Mutating a minibinder against a Paenibacillus GRAM domain

The starting design is a 93-residue minibinder that lays a long loop across the strands of a GRAM domain-containing protein from Paenibacillus.

Target: MSWIAAQSYYKVERILTGTEMKAVKEPRQMLLYDGHLQTKRRSFPLDEVHDLSFRPMGEEGGILYVHTGHGVYAYTVPEDPAAFIEIFKQHTEAK

Starting design: GKLIFIDRYKGYDIYKLDDNTVLVEKDGILYYLSDGGPLYEIEDPIIKKKRIIPVDPKELEKEYFKKFGIIKDEESSLSLVVLAYILIEFLAQ

The predicted pose of the binder on its target:
Amino acid sequence: MSWIAAQSYYKVERILTGTEMKAVKEPRQMLLYDGHLQTKRRSFPLDEVHDLSFRPMGEEGGILYVHTGHGVYAYTVPEDPAAFIEIFKQHTEAK
Amino acid sequence: GKLIFIDRYKGYDIYKLDDNTVLVEKDGILYYLSDGGPLYEIEDPIIKKKRIIPVDPKELEKEYFKKFGIIKDEESSLSLVVLAYILIEFLAQ
Repeated sequence: MSWIAAQSYYKVERILTGTEMKAVKEPRQMLLYDGHLQTKRRSFPLDEVHDLSFRPMGEEGGILYVHTGHGVYAYTVPEDPAAFIEIFKQHTEAK
Repeated sequence: GKLIFIDRYKGYDIYKLDDNTVLVEKDGILYYLSDGGPLYEIEDPIIKKKRIIPVDPKELEKEYFKKFGIIKDEESSLSLVVLAYILIEFLAQ
């Protein structure tokens, strides 16, 4: 099954290297499918996703919020996801 | 490491010291956000003269998630730069 749109995000991981904790950014992709929104670890059925919104924070990126009936999920994105959000909204409004 | 200016937001200056450390500064107070390592090696003469307040990024993130109903998920960790902006939002209110 092919995805309709993709948005890059990061997983921030804290790893122990010797005696020192370090934060690393693991690049990942959020994929919009016909019936669900997929991250590496989580699948959101689209009937549970009420909205996608973005809060810009510095370095051209910010926080992408996935608003669901269970609460809000926050993802760090490296650039403005406006195009991804627009595609999501058009796709969900067409249903 | 070497300080890199990131942005000025609501009167606060944001600097990146290294991959694990971000600094937020206003009015002689320097907020030190680090994911690890000691409060160490701030050699820039401008930064060295500041009063330093350490901020735990994990506790800041936890407070933000709680305030806004954000679900803590293993993929929802915020970067230090994002947390610097969040810190400024808390300080500016």

In that loop, binder Ile71 pairs its backbone with target Val72, while Asp73 and Glu75 form salt bridges with target Arg42 and Arg28. The binder's second and third helices reach target Tyr65, Ile63 and Met57, and its Asp35 pairs with target Arg14.

All structures and outcomes here come from computational prediction, and none has been tested experimentally. Mutated residues always belong to the binder, and the partners they touch belong to the target. Each mutant is built on and compared with the reference, the best design so far.

What do Asp73→Lys, Glu74→Gln and Leu78→Met do together? In the long loop, Asp73 pairs with Arg42 and rests on Tyr73, Glu74's backbone hydrogen-bonds to Lys11, and Leu78 grazes Val12 and Ile63. Predicted affinity is much lower, with no reliable placement of the binder. A lysine facing Arg42 may turn attraction into repulsion, though the other mutations could contribute.

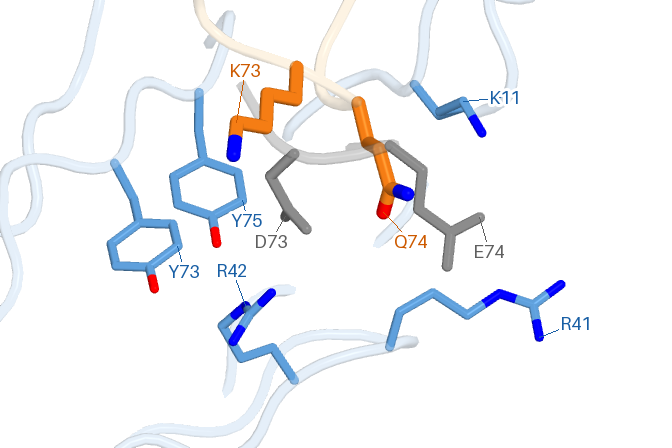
Glu74→Gln and Asp73→Lys overlaid on the reference pose near target Lys11, Arg41 and Arg42, with old side chains gray, new ones orange and target residues blue. Each close-up shows one of several predicted models, with close polar atoms joined by dashes; only those that persist from model to model count as bonds in the text.

How about Glu74→Ser with Tyr85→Phe? Glu74 bonds to Lys11 through its backbone, and Tyr85, in the third helix, lies against Met57 and Gly58. The calculation strongly disfavors the pair and finds no convincing complex. The contacts leave this unexplained, since serine keeps the backbone and phenylalanine the ring.

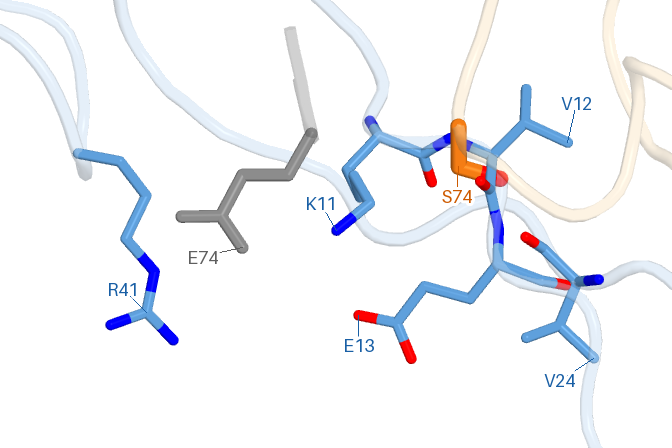
Glu74→Ser overlaid on the reference pose near target Lys11 and Arg41.

What follows from Ser77→Thr, Leu80→Pro and Val82→Ile? Loop residue Ser77 touches Val12; in the third helix, Leu80 has no lasting partner and Val82 meets Ile63. This mutant is predicted to strengthen binding and becomes the reference. Thr77 keeps Val12, Pro80 reaches Ala23, and Ile82 adds Met57 and Gly62. Isoleucine may fill this nonpolar patch better, and proline may steady the start of the helix, but their shares cannot be separated.

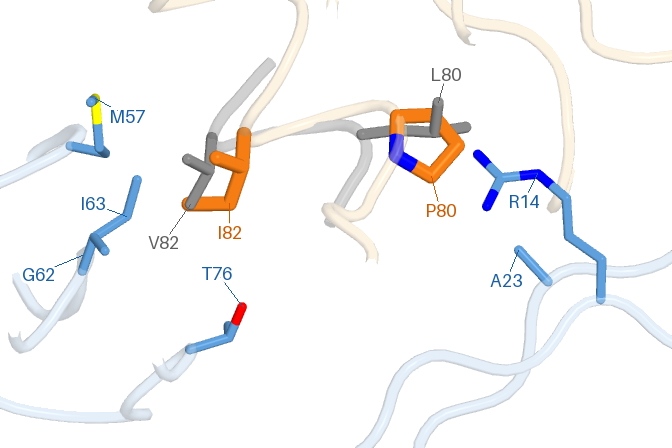
Val82→Ile and Leu80→Pro with target Ala23, Met57, Gly62 and Ile63.

What happens with Tyr64→Ser, Glu75→Gln and Tyr85→Phe? Tyr64, in the second helix, hydrogen-bonds to Arg55 and Tyr65. Glu75 pairs with Arg28 and hydrogen-bonds to Tyr9 and Thr39, while Tyr85 covers Met57. The mutant is far less likely to bind, by the model, which cannot place it reliably. Losing the charge at 75 or the tyrosine's reach at 64 could each matter.

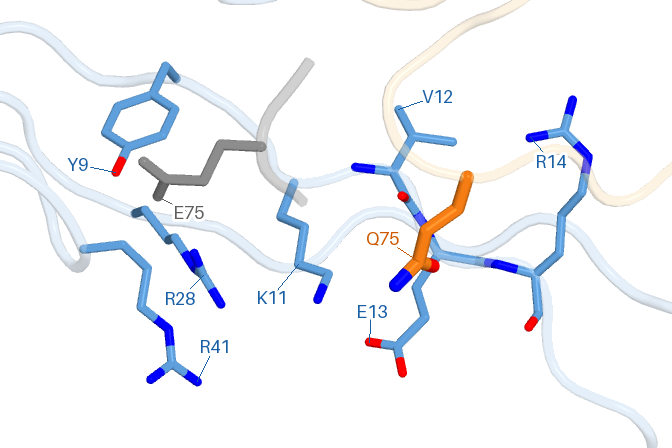
Glu75→Gln overlaid on the reference pose near target Tyr9, Arg28 and Arg41.

Where do Glu75→Lys and Ile82→Met lead? Glu75 sits by Arg28 and Arg41, and Ile82 against Met57, Gly62 and Ile63. They are expected to reduce affinity sharply, and the binding mode becomes uncertain. A positive charge among arginines is a plausible cause, though methionine's effect is unknown.

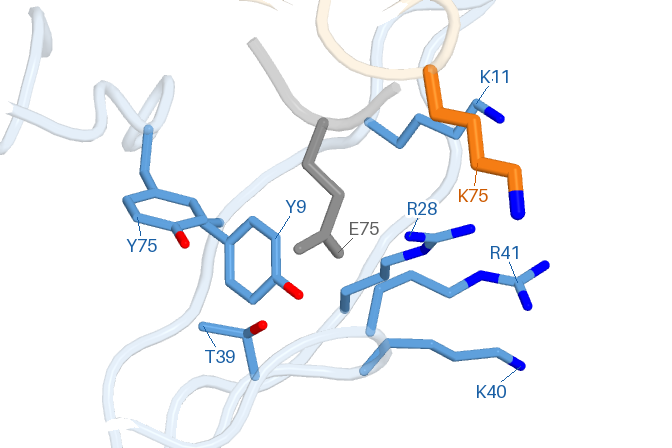
Glu75→Lys overlaid on the reference pose near target Tyr9, Arg28 and Arg41.

How do Pro80→Ala and Glu89→Leu fare? Both lie in the third helix, where Pro80 touches Ala23 and Glu89 forms a salt bridge with Arg55. Predicted affinity falls steeply, and no dependable complex emerges. Leucine cannot pair with arginine and alanine lacks proline's rigidity, so either might be responsible.

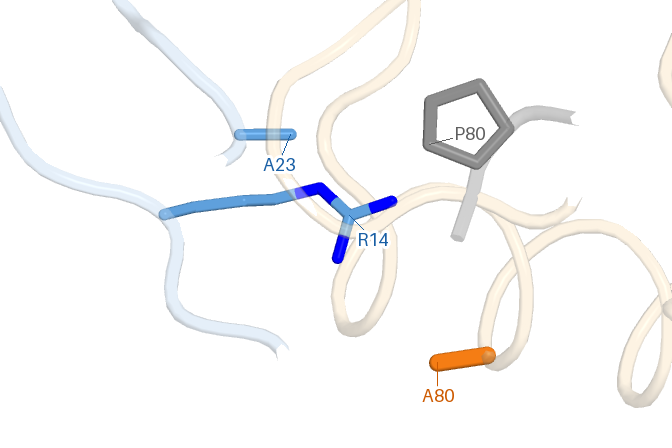
Pro80→Ala overlaid on the reference pose near target Arg14 and Ala23.

What is the effect of Ser76→Trp with Tyr85→Ile? Ser76, in the long loop, only brushes Ala74, and Tyr85 spans Met57 and Gly58. The pair is predicted to weaken binding greatly, leaving the pose unresolved. Tryptophan may crowd the loop, or branched isoleucine may substitute poorly for a flat ring.

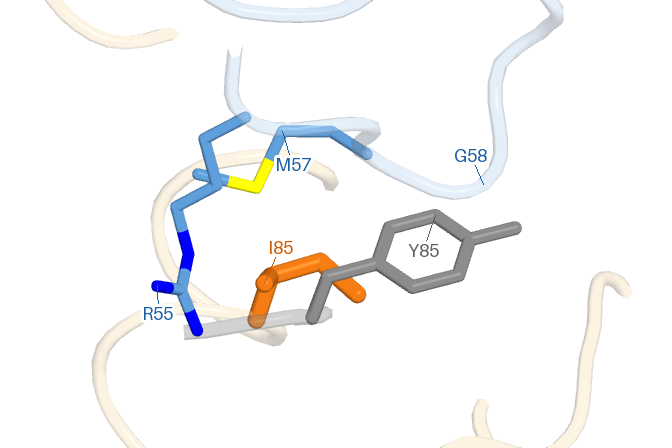
Tyr85→Ile near target Arg55, Met57 and Gly58.

What about Glu74→Pro and Glu75→Tyr? In the current reference, Glu74 forms salt bridges with Lys11, Arg28 and Arg41, and Glu75 also pairs with Arg28. This mutant is heavily disfavored by the calculation and has no trustworthy pose. Both acids vanish from a basic patch, and tyrosine may also be too bulky for the site.

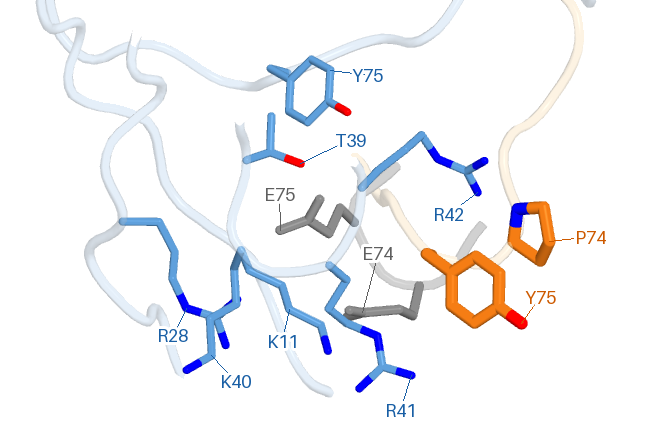
Glu75→Tyr and Glu74→Pro near target Lys11, Arg28 and Arg41.

What comes of Phe68→Lys, Glu74→Asp and Ile86→Arg? Phe68, in the second helix, skims Arg55 and Val72; Glu74 faces the basic patch; Ile86, in the third helix, skims Met57 and Ile63. By the model, binding is much less likely, with no settled arrangement. Positive charges may be unwelcome near Arg55 and these nonpolar residues, though the shorter acid could also play a part.

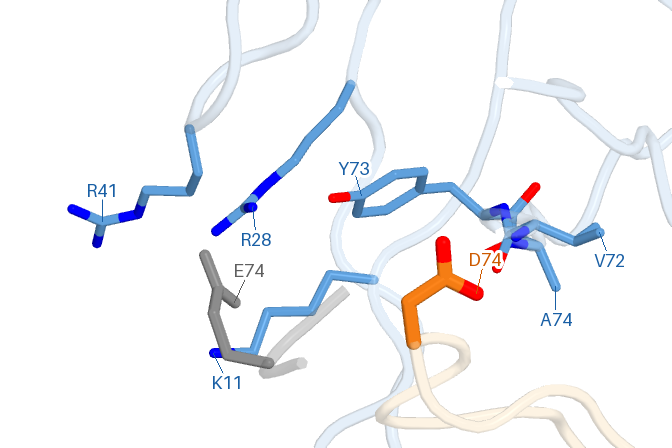
Glu74→Asp overlaid on the reference pose near target Lys11, Arg28 and Arg41.

How does Tyr64→Leu combine with Glu75→Gln? Tyr64 bonds to Arg55 and Tyr65 and leans on Ile63, while Glu75 engages Tyr9, Arg28 and Thr39. Predicted affinity is far lower, and the binder's position is unclear. Leucine cannot make the tyrosine's hydrogen bonds, nor glutamine a salt bridge, and either loss might suffice.

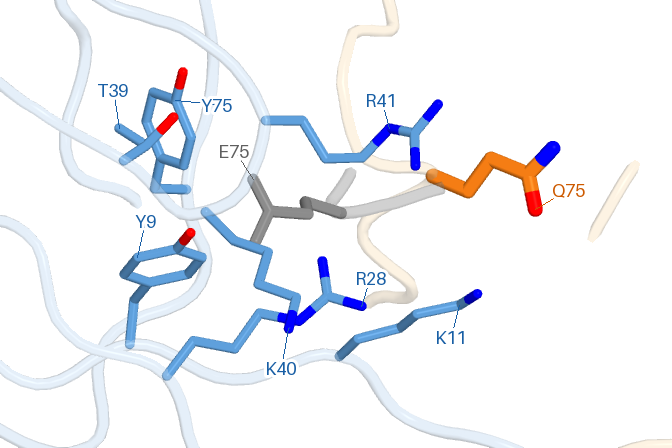
Glu75→Gln near target Tyr9, Arg28 and Thr39.

What do Tyr64→Arg, Glu74→Asp and Ile86→Lys bring? The old residues respectively bond to Arg55 and Tyr65, pair with the basic patch, and lightly touch Met57 and Ile63. A large drop in affinity is expected, and the model offers no credible pose. Arginine beside Arg55 and lysine by a nonpolar surface both look like poor chemical matches.

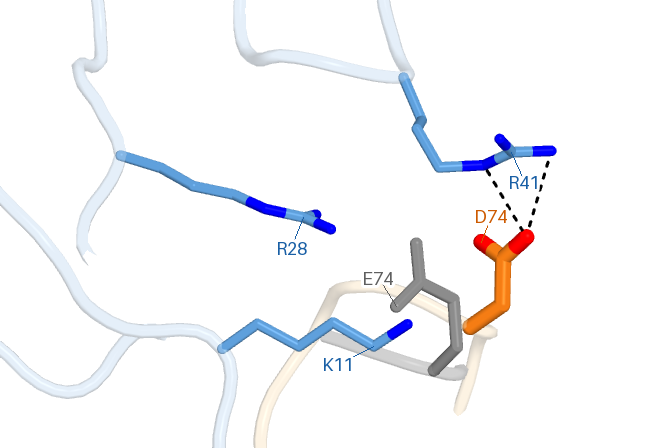
Glu74→Asp near target Lys11, Arg28 and Arg41.

What happens with Ser79→Thr and Glu89→Asp? Ser79, at the end of the long loop, just reaches Val12 and Lys25, and Glu89 pairs with Arg55. The pair is expected to enhance affinity and is carried into the reference. Thr79 settles against Val12, perhaps through its extra methyl group, and Asp89 keeps the salt bridge. Elsewhere, binder Asp35 gains Met21, binder Thr77 gains Arg14, and binder Glu61 pairs with Arg14, so the benefit may be partly indirect.

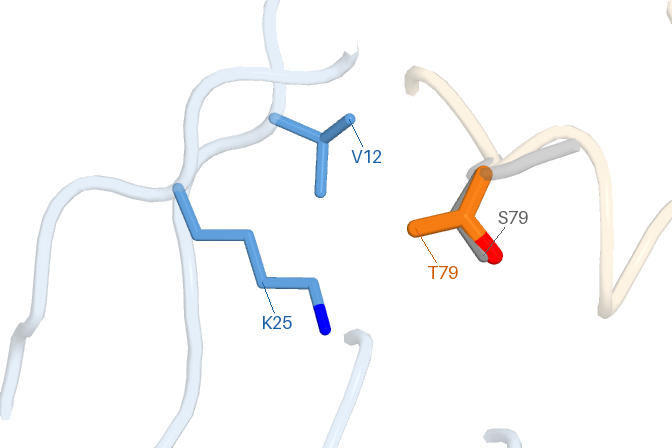
Ser79→Thr with target Val12 and Lys25.

How do Leu23→Phe and Pro57→Leu turn out? Leu23, in the third strand, has no regular target contact, and Pro57, in the second helix, grazes Arg14. Predicted affinity is higher, so the reference takes both. Phe23 remains off the interface, but Leu57 lies against Arg14 and Met21, and binder Thr21 now hydrogen-bonds to the backbone of target Thr19 and Met21. Leucine's longer reach is a plausible explanation, although Phe23 could help through the fold.

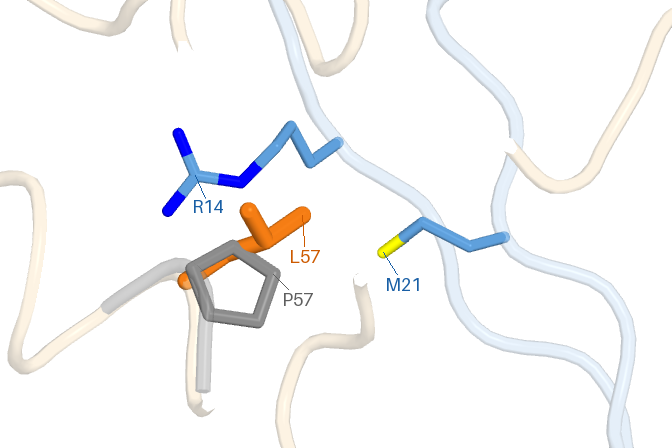
Pro57→Leu with target Arg14 and Met21.

What about Leu17→Glu with Asn20→Ser? Leu17, in the second strand, has no steady partner, and Asn20, in the third, hydrogen-bonds to Glu20. Predicted affinity is essentially unchanged, and the reference stays. Glu17 remains unengaged, Ser20 touches Lys22 instead, and binder Thr21 loses its bond to Thr19. These peripheral hydrogen bonds appear dispensable.

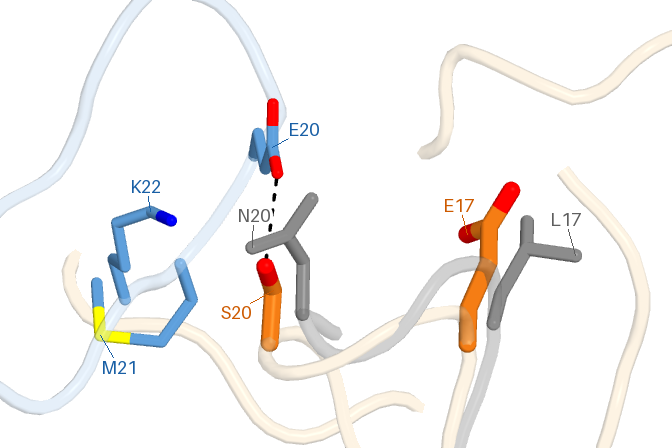
Asn20→Ser and Leu17→Glu with target Glu20, Met21 and Lys22.

And Asn20→Ser with Glu74→Pro? Asn20 bonds to Glu20, while Glu74 pairs with Lys11, Arg28 and Arg41. The calculation rates this mutant about level with the reference, which is retained. Ser20 makes only glancing contacts, and Pro74 touches Arg41 without any salt bridge. Binder Ser76 gains a hydrogen bond to the backbone of Ala74, so an adjusted loop may compensate. This casts suspicion on Tyr75 in the earlier Pro74 mutant, though the reference has since changed.

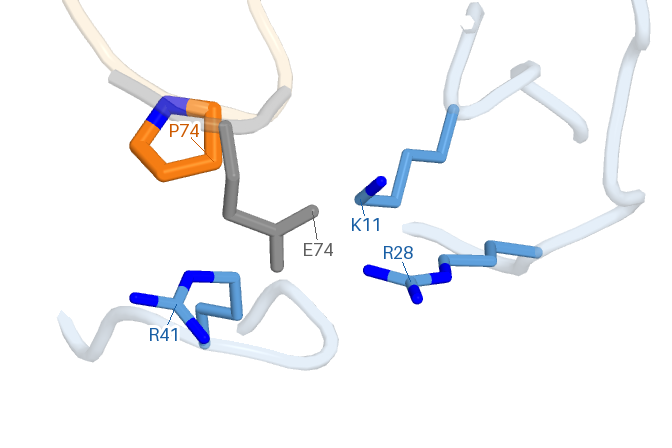
Glu74→Pro with target Lys11, Arg28 and Arg41.

What results from Ile70→Leu, Pro80→Leu and Tyr85→Asn? Loop residue Ile70 nestles against Tyr65, Val72 and Ala74, Pro80 now meets Arg14, and Tyr85 covers Met57 and Gly58. The mutant is predicted to weaken binding severely. Leu70 loses Ala74, Leu80 hardly reaches Arg14, and Asn85 keeps only Met57. Binder Thr21 also loses its hydrogen bonds, suggesting a looser fit across the interface.

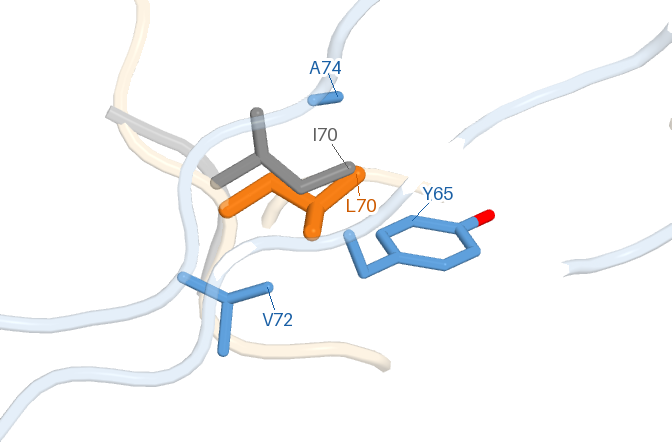
Ile70→Leu with target Tyr65, Val72 and Ala74.

How does Tyr40→Pro go with Glu74→Pro? Tyr40, in another loop, touches Thr19, and Glu74 makes its salt bridges in the basic patch. No real change in affinity is predicted, and neither mutation is kept. Pro40 still meets Thr19, Pro74 rests on Arg41, and binder Ser76 again bonds to Ala74. In this background, position 74 apparently can do without a charge.

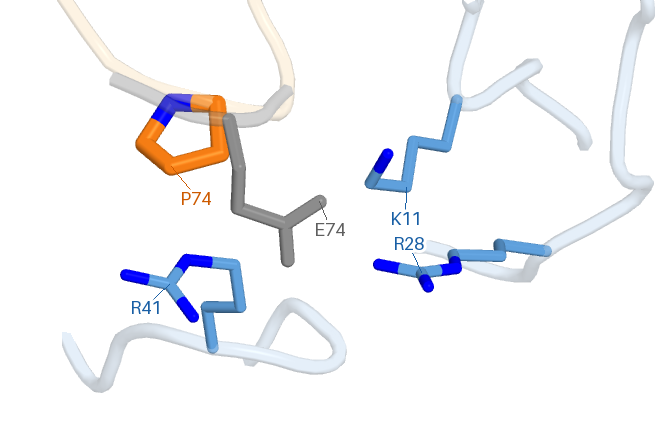
Glu74→Pro with target Lys11, Arg28 and Arg41.

What do Glu61→Lys, Ile71→Leu and Leu83→Met do? Glu61, in the second helix, pairs with Arg14; Ile71 bonds to Val72's backbone and touches Gly71 and Tyr73; Leu83, in the third helix, brushes Arg14. Predicted affinity is lower. Leu71 preserves its contacts and adds His70, but Lys61 and Met83 have no stable partner, and binder Thr21 loses its hydrogen bonds. The charge reversal beside Arg14 is the likeliest cause, though it is not isolated.

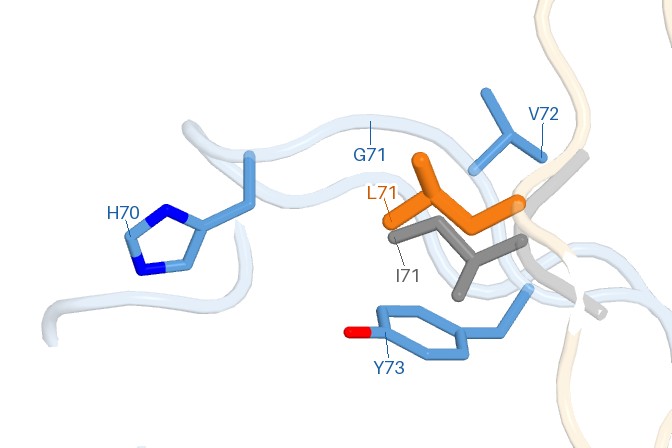
Ile71→Leu with target His70, Gly71, Val72 and Tyr73.

What follows from Tyr64→Ala, Ile70→Lys and Ile71→Met? Tyr64 bonds to Arg55 and Tyr65, Ile70 sits on Tyr65, Val72 and Ala74, and Ile71 pairs with Val72's backbone. The calculation strongly disfavors the mutant and cannot position it with confidence. Losing the tyrosine while putting a charge on a nonpolar patch probably undermines this edge of the interface.

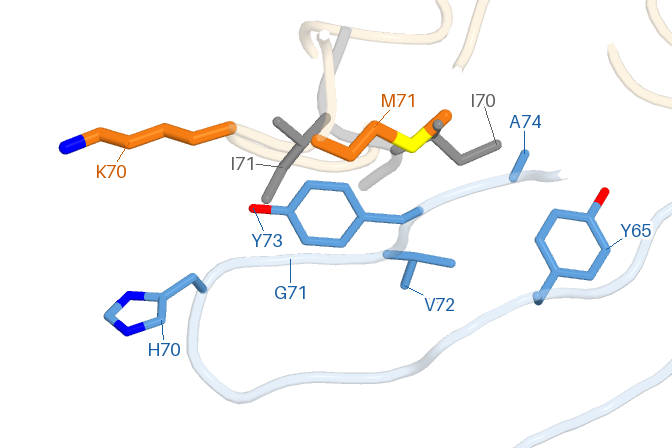
Ile71→Met and Ile70→Lys near target Tyr65, Val72 and Tyr73.

The best design overall is the reference carrying Leu23→Phe, Pro57→Leu, Ser77→Thr, Ser79→Thr, Leu80→Pro, Val82→Ile and Glu89→Asp. Its predicted affinity is far higher than the starting design's, and its interface is modelled with confidence.

Final design: GKLIFIDRYKGYDIYKLDDNTVFVEKDGILYYLSDGGPLYEIEDPIIKKKRIIPVDLKELEKEYFKKFGIIKDEESTLTPVILAYILIDFLAQ

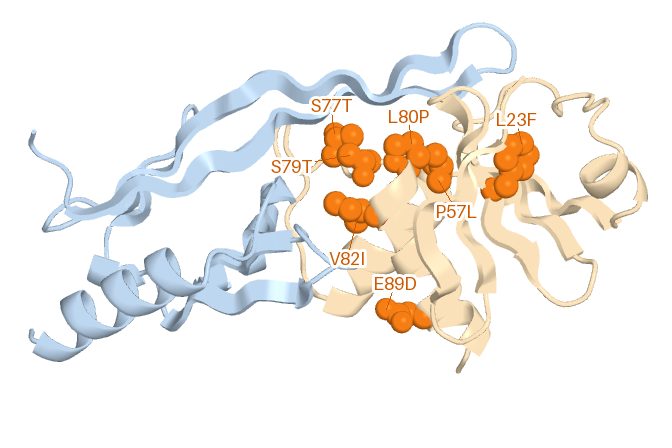
The whole final complex, with the target pale blue, the binder pale orange and side chains that differ from the start as orange spheres.

What does this target want from a binder? Since mutations always came in groups, the advice for each position is an inference. The predictions favor a loop whose backbone pairs with target Val72, with isoleucine at binder position 70 and acids facing the target's arginines: Glu75 at Arg28, Asp73 at Arg42, and Asp35 and Glu61 at Arg14. Every mutant that replaces Glu75, Tyr64 or Tyr85 is strongly disfavored, which argues for keeping that acid, a hydrogen-bonding ring by target Arg55 and Tyr65, and a tyrosine over target Met57 and Gly58.

The predictions also favor modest additions of nonpolar surface: binder Thr77 and Thr79 at target Val12, Ile82 at Met57 and Ile63, and Leu57 at Arg14 and Met21, along with Pro80 near the start of the third helix. Binder positions 17, 20 and 40 look tolerant, and 74 accepts proline in the best design. Position 89 is acidic in every favored design, although its salt bridge is not a steady feature of the final model. By these calculations, the main things to avoid are positive charges facing the target's arginines and charged side chains on its nonpolar patches.